User: The target is a polymerase beta nucleotidyltransferase domain-containing protein from Thermofilum sp., possibly just one domain of it, and the binder is a nanobody.

Target sequence: MDREILKIIRNSILDVAERYNIEIDRIILFGSRARGDHREDSDWDILIIVRDFYGKRVLDDFWLDVKRKLVGEGIISEILVVDREKYERYRHLTGFVYYWAEKEGILVT

Starting nanobody: QVKLQQSGGGLVQPGGSLRLSCAASESILNADAMGWYRQAPGNQRELVATILRGGIKYYADSVKGRFTISRDNAKNTVYLQMNNLEPGDTAVYYCNLLKFSPVHGLDEYWGQGTQVTVSS

Where is the site?

Expert: It spans the target's helix residues K56, L59, D60, W63, K86, R89, Y90 and Y98, the strand from E78 to V82, and loop residues F53 and H92 to F96. Numbering is sequential along each chain, with no antibody scheme. Every structure and outcome here is computed, and none is measured.

User: In the nanobody, CDR1's D32 grazes target F96, while CDR3's L106 lies against target Y90, F96 and Y98 and hydrogen-bonds to K86 through its backbone. How does D32V/L106M compare with the start?

Expert: It is predicted to bind less well, so the start remains the working design. No reliable pose emerges, and the two changes cannot be judged separately.

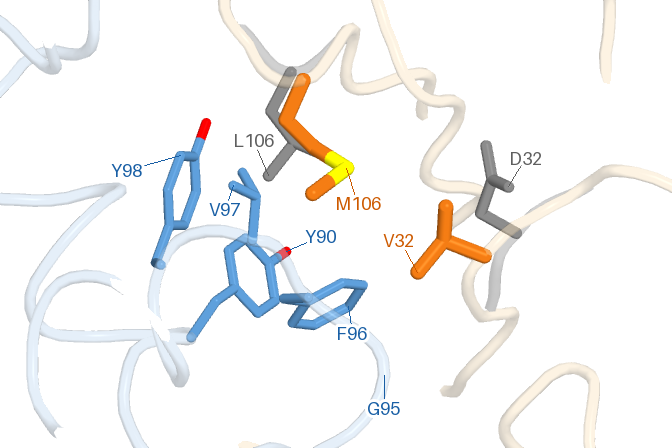
D32V/L106M near target Y90, F96 and Y98, with old side chains gray, new ones orange and target residues blue. Here and below, any dashes link polar atoms that lie close in one sampled model; the discussion ignores those that don't recur across predictions.

User: In CDR3, S101 brushes target L80, and G105 brushes L80, V81 and Y98. Would S101P/G105S bind less well than the working design?

Expert: No, about as well in the model, and it is not adopted. The proline makes no lasting contact and the new serine only skims target K56, D60 and V81, so neither seems to add much.

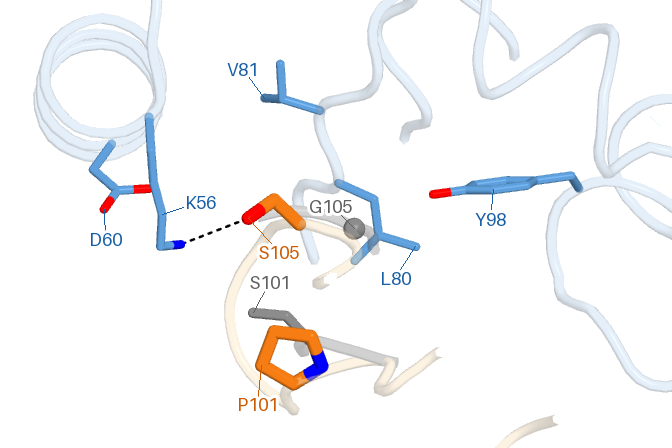
S101P/G105S with target K56, D60, L80, V81 and Y98.

User: CDR3's F100 rests on target L80 and V97. Does F100L favor binding or disfavor it?

Expert: The prediction favors it, and it becomes the working design. Leucine lies against target F96, V97 and Y98, while binder L47 and Y58 reach target L93 and T94, although binder N96 loses its hydrogen bond to Y90. The smaller side chain may let the nanobody settle differently.

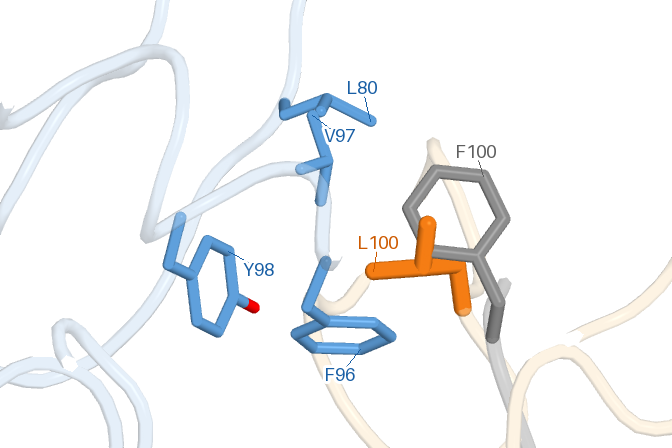
F100L with target L80, F96, V97 and Y98.

User: V103, also in CDR3, now touches target D60 and W63. Does V103S give the target a stronger partner?

Expert: Yes, a stronger one in the model, and it is carried forward. Serine retains both contacts and hydrogen-bonds to D60; a hydroxyl probably suits that carboxylate better than valine's methyl groups do. Binder P102 also gains backbone pairing with target V81, and binder N96 regains its bond to Y90.

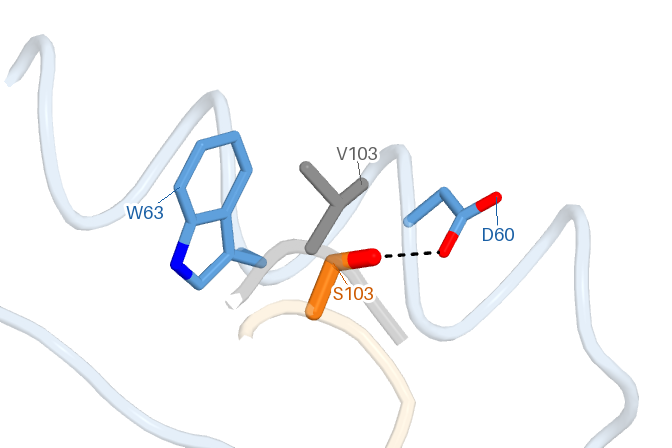
V103S with target D60 and W63.

User: CDR2's L52 sits on target G95 and F96, and CDR3's N96 hydrogen-bonds to target Y90. Does L52K/N96L tighten or loosen the modelled complex?

Expert: It loosens it, so both changes are dropped. Lysine bonds to the backbone of target G95 but leaves F96, as do binder A33 and L98. Leucine touches Y90 but cannot hydrogen-bond to it. Either change could be responsible.

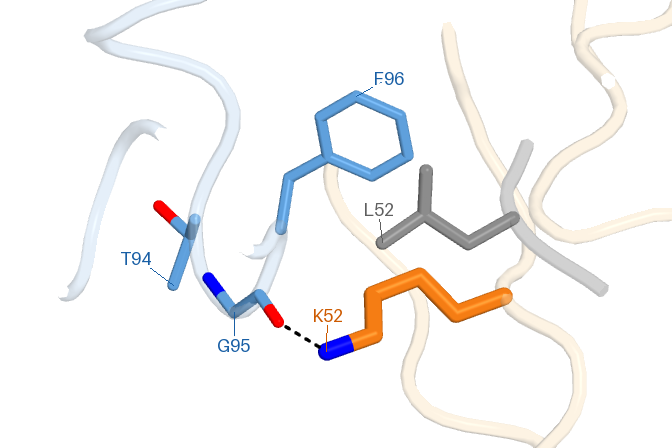
L52K with target T94, G95 and F96.

User: CDR3's L98 packs against target Y90 and F96. How does L98M stack up against the working design?

Expert: Roughly level in the prediction, and leucine stays. Methionine reaches the same rings, though binder N96 loses its bond to Y90. A flexible hydrophobic chain of similar size seems an adequate substitute.

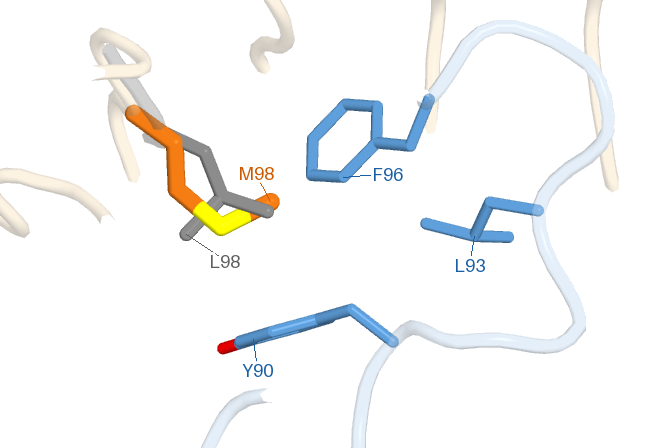
L98M with target Y90, L93 and F96.

User: Binder D32 now leans on target F96. Would D32E bind less well?

Expert: Yes, it is predicted to bind far less well. Glutamate still touches F96, but binder A33 loses that ring, L100 leaves target Y98, and P102 unpairs from target V81. The charge is the same, so the extra length may be displacing the neighboring loops.

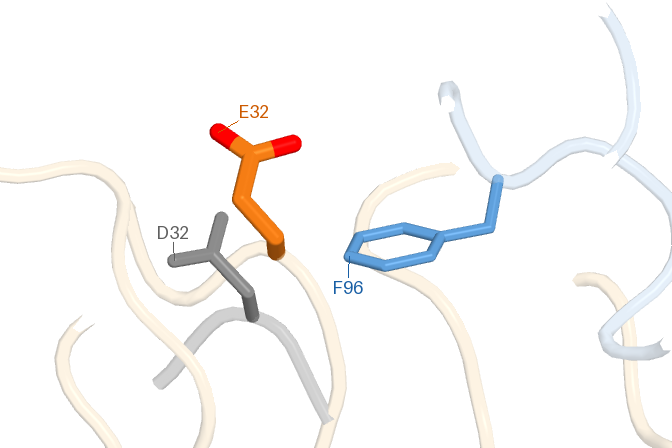
D32E with target F96.

User: Binder L100 touches target F96 and Y98, and P102 touches W63 while pairing with V81's backbone. Does L100F/P102K favor binding?

Expert: It seems neutral in the model and is not kept. Those contacts persist, and lysine adds packing on target E78 and L80 and a salt bridge to E78. Returning to phenylalanine might cancel a gain from lysine, but this variant cannot separate them.

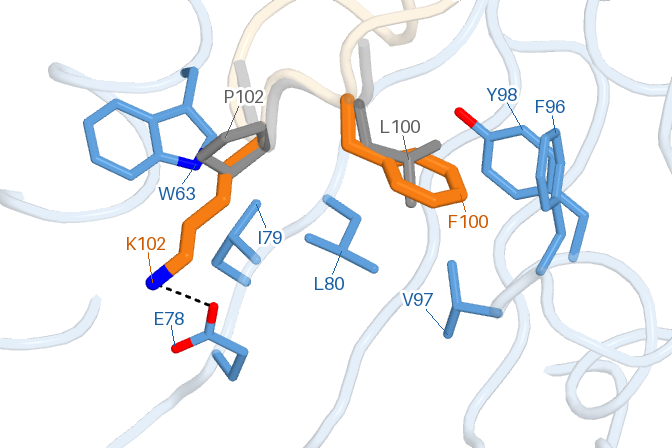
L100F/P102K with target W63, E78, L80, F96 and Y98.

User: Binder L98 contacts target Y90 and F96, and G105's backbone now hydrogen-bonds to target V81 and Y98. Does L98I/G105P make a stronger partner?

Expert: No, a much weaker one by prediction. Isoleucine keeps both rings, but proline exchanges glycine's bonds for contact with target L59. Binder P102 and S103 also lose their bonds to V81 and D60. Proline is rigid and lacks a backbone NH, making it a plausible cause, though isoleucine may contribute.

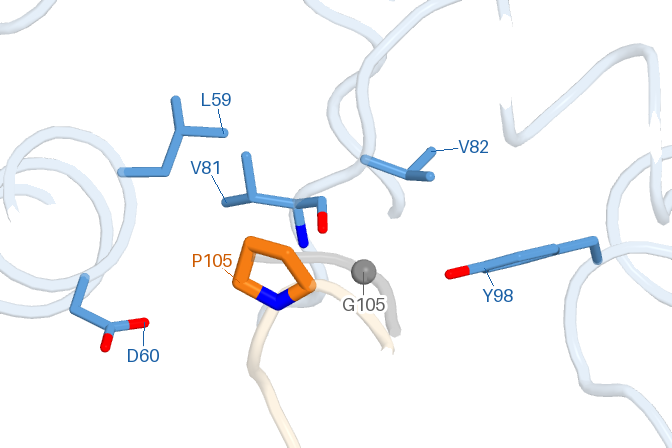
G105P with target L59, D60, V81, V82 and Y98.

User: Again at binder L98, beside target Y90 and F96, does L98F tighten or loosen the modelled complex?

Expert: It loosens it greatly. Phenylalanine touches both rings and target L93, but binder T50 loses L93, and binder N96 and G105 lose their bonds to target Y90 and Y98. The ring is probably too bulky here.

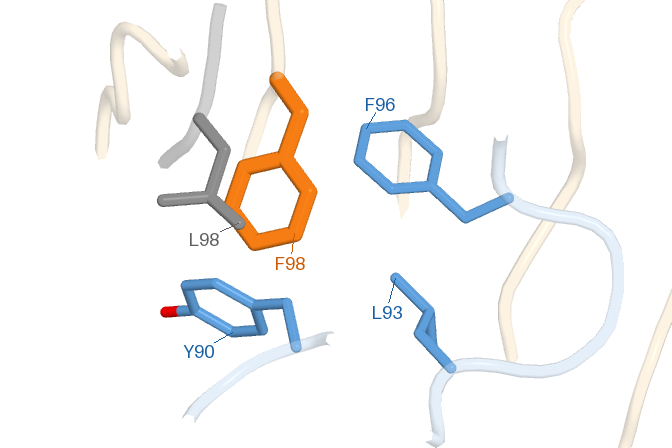
L98F with target Y90, L93 and F96.

User: Binder G105 holds target V81 and Y98 through its backbone. Where does G105D stand against the working design?

Expert: Far behind it in the prediction. Aspartate forms a salt bridge with target K86, but glycine's bonds disappear and binder L100 leaves target F96 and Y98. The loop apparently rearranges, at a cost the salt bridge does not repay.

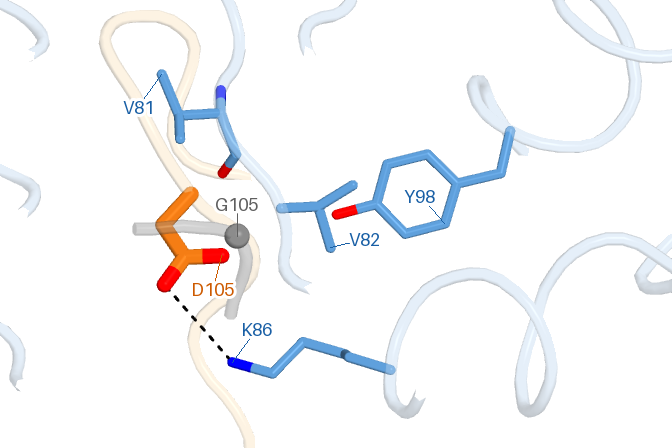
G105D with target V81, V82, K86 and Y98.

User: Would D32L, replacing the binder aspartate that lies on target F96, bind less well?

Expert: Yes, far less well in the model, with no dependable pose. Leucine might seem a natural match for an aromatic ring, but aspartate may have a role in shaping CDR1 that it cannot fill.

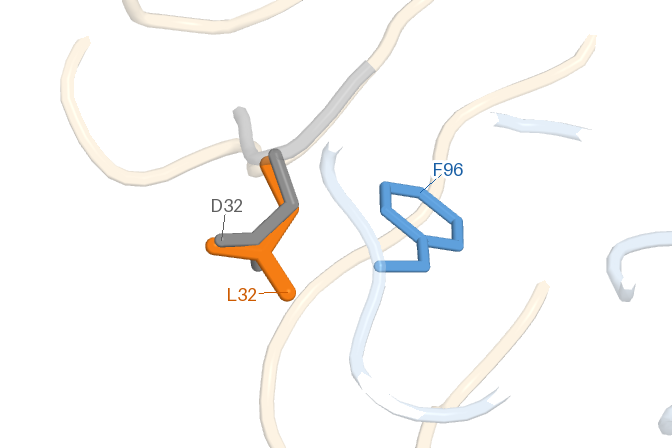
D32L with target F96.

User: Binder L100 rests against target F96 and Y98. Does L100E help or hinder binding?

Expert: Neither, the prediction suggests, and leucine stays. Glutamate has no stable target contact, and binder S103 loses its bond to D60. However, binder S103 and H104 now bond to target V81's backbone, and framework Y37 reaches target R89. These may compensate, so hydrophobic packing at position 100 appears dispensable.

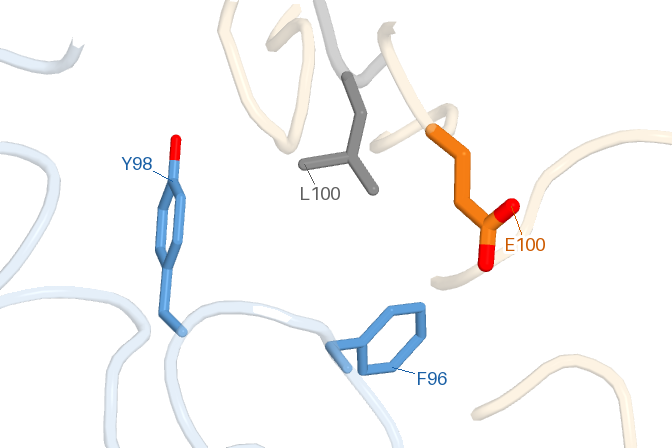
L100E with target F96 and Y98.

User: CDR2's I56 only just reaches target T94. Does I56H offer a stronger partner?

Expert: No, an equivalent one in the model, and it is left out. Histidine makes no persistent contact, so this position is probably peripheral.

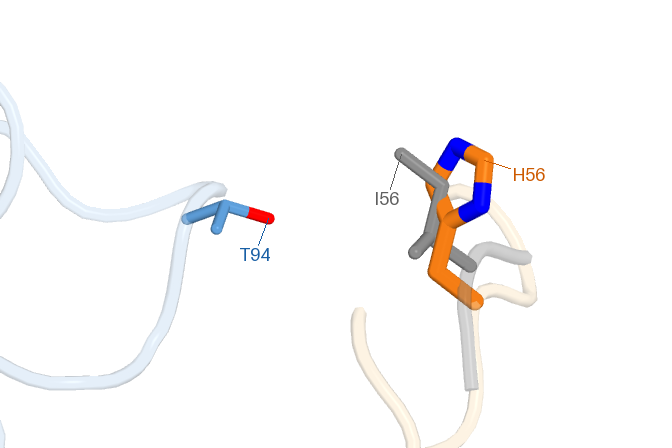
I56H with target T94.

User: Binder L52 covers target G95 and F96. Does L52R tighten or loosen the complex?

Expert: It is predicted to loosen it. Arginine keeps both contacts and bonds to G95's backbone, but binder A33 loses target F96, as it does in the lysine variant. A long, charged chain may sit poorly beside that ring.

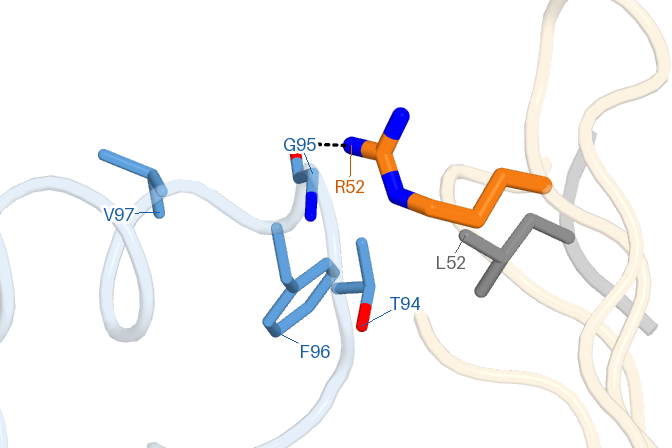
L52R with target T94, G95, F96 and V97.

User: Binder L106 now nestles against target K86, Y90 and Y98. How does L106R compare?

Expert: It falls far behind in the prediction, and no convincing pose is found. Arginine would put a positive charge beside K86 and replace a compact hydrophobic partner for the tyrosines, both likely penalties.

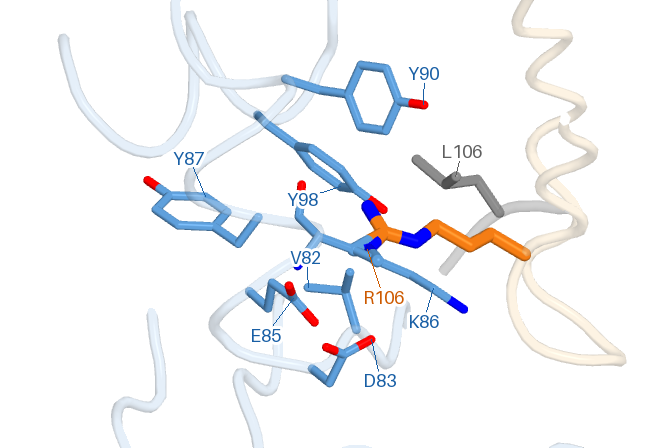
L106R with target K86, Y90 and Y98.

User: Would D32G, removing the binder side chain that meets target F96, weaken binding?

Expert: Yes, the model has it weaker. Glycine scarcely reaches F96, binder N96 loses its bond to Y90, and L100 leaves target Y98. Every replacement tried at position 32 fares worse, consistent with a shaping role, though the contacts do not show why aspartate is preferred.

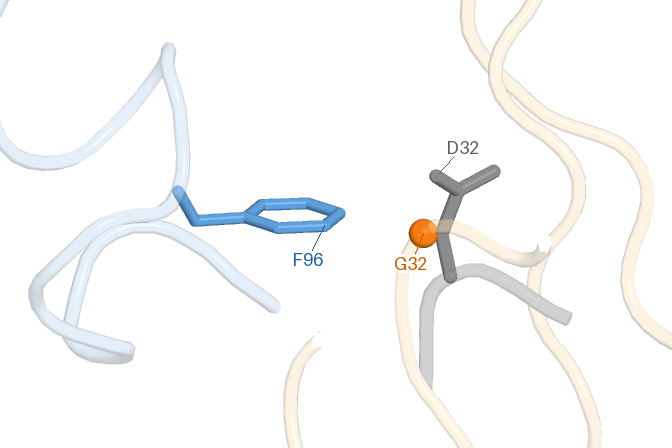
D32G with target F96.

User: Back at binder L52, over target G95 and F96, does L52Y favor binding or disfavor it?

Expert: It favors predicted binding and joins the working design. Tyrosine keeps both contacts, adds target L93, which binder T50 loses, and hydrogen-bonds to the backbone of T94 and G95. Arginine and lysine also bond to G95, so the advantage probably comes from combining such bonds with a broad, uncharged ring.

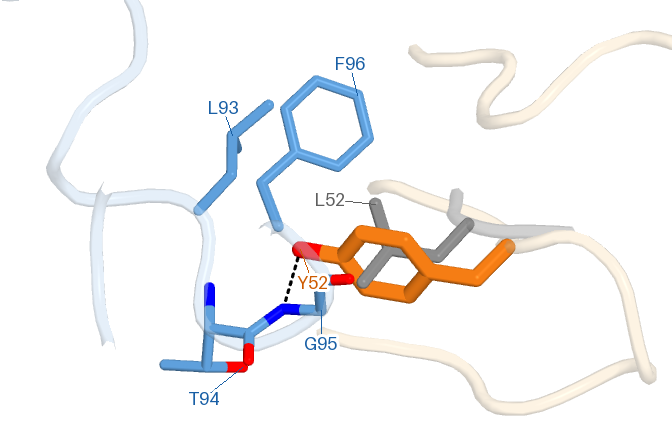
L52Y with target L93, T94, G95 and F96.

User: CDR2's Y58 currently has no consistent target contact, while binder P102 touches target W63 and pairs with V81. Does Y58E/P102R give the target a stronger partner?

Expert: Yes, a stronger one is predicted, and both changes are kept. Glutamate lies against target T94 and hydrogen-bonds to its side chain and backbone. Arginine preserves proline's contacts, adds L80 and forms a salt bridge with E78. Both look complementary, but neither can take the credit alone.

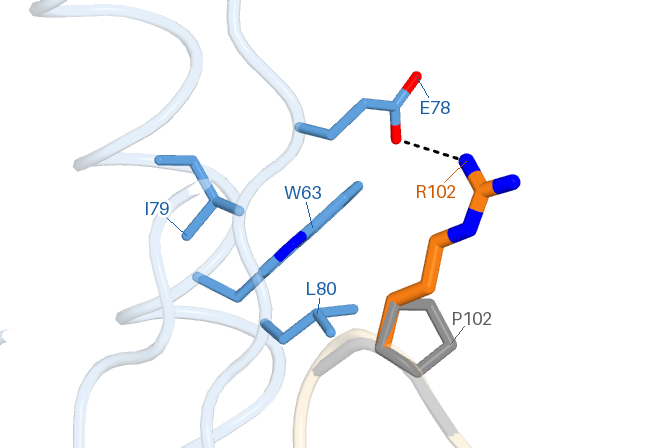
P102R with target W63, E78, I79 and L80.

User: Which design is best overall?

Expert: The one carrying L52Y/Y58E/F100L/P102R/V103S. It is predicted to bind far better than the start, with a confidently modelled interface.

Final nanobody: QVKLQQSGGGLVQPGGSLRLSCAASESILNADAMGWYRQAPGNQRELVATIYRGGIKEYADSVKGRFTISRDNAKNTVYLQMNNLEPGDTAVYYCNLLKLSRSHGLDEYWGQGTQVTVSS

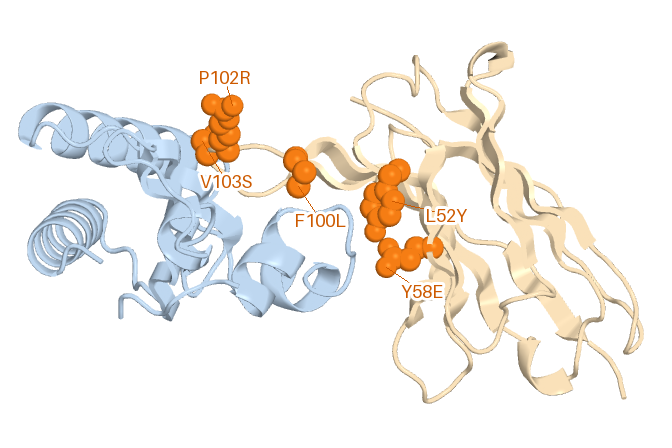
The whole final complex, with the target pale blue, the binder pale orange and side chains that differ from the start as orange spheres.

User: What does this target want from a binder?

Expert: The predictions favor moderately sized hydrophobic side chains against target Y90, F96 and Y98: leucine or methionine at binder position 98, and leucine at 106. Position 100 is more forgiving, although leucine improves on the starting phenylalanine. Binder N96 and E108 supply hydrogen bonds to Y90, and E108 also pairs with target R89.

Along the target loop from L93 to F96, they favor tyrosine at binder 52 and aspartate at 32. At the CDR3 tip, they favor serine at 103, bonding to target D60 alongside H104, and glycine at 105 for backbone bonds to target V81 and Y98. Glutamate at 58 facing target T94 and arginine at 102 facing target E78 are supported only as a pair.

They argue against replacing binder D32, and against phenylalanine at 98, arginine at 52 or 106, and aspartate or probably proline at 105. A new salt bridge or hydrogen bond is not enough by itself, and the modelled gains tend to come when the surrounding interface stays largely intact.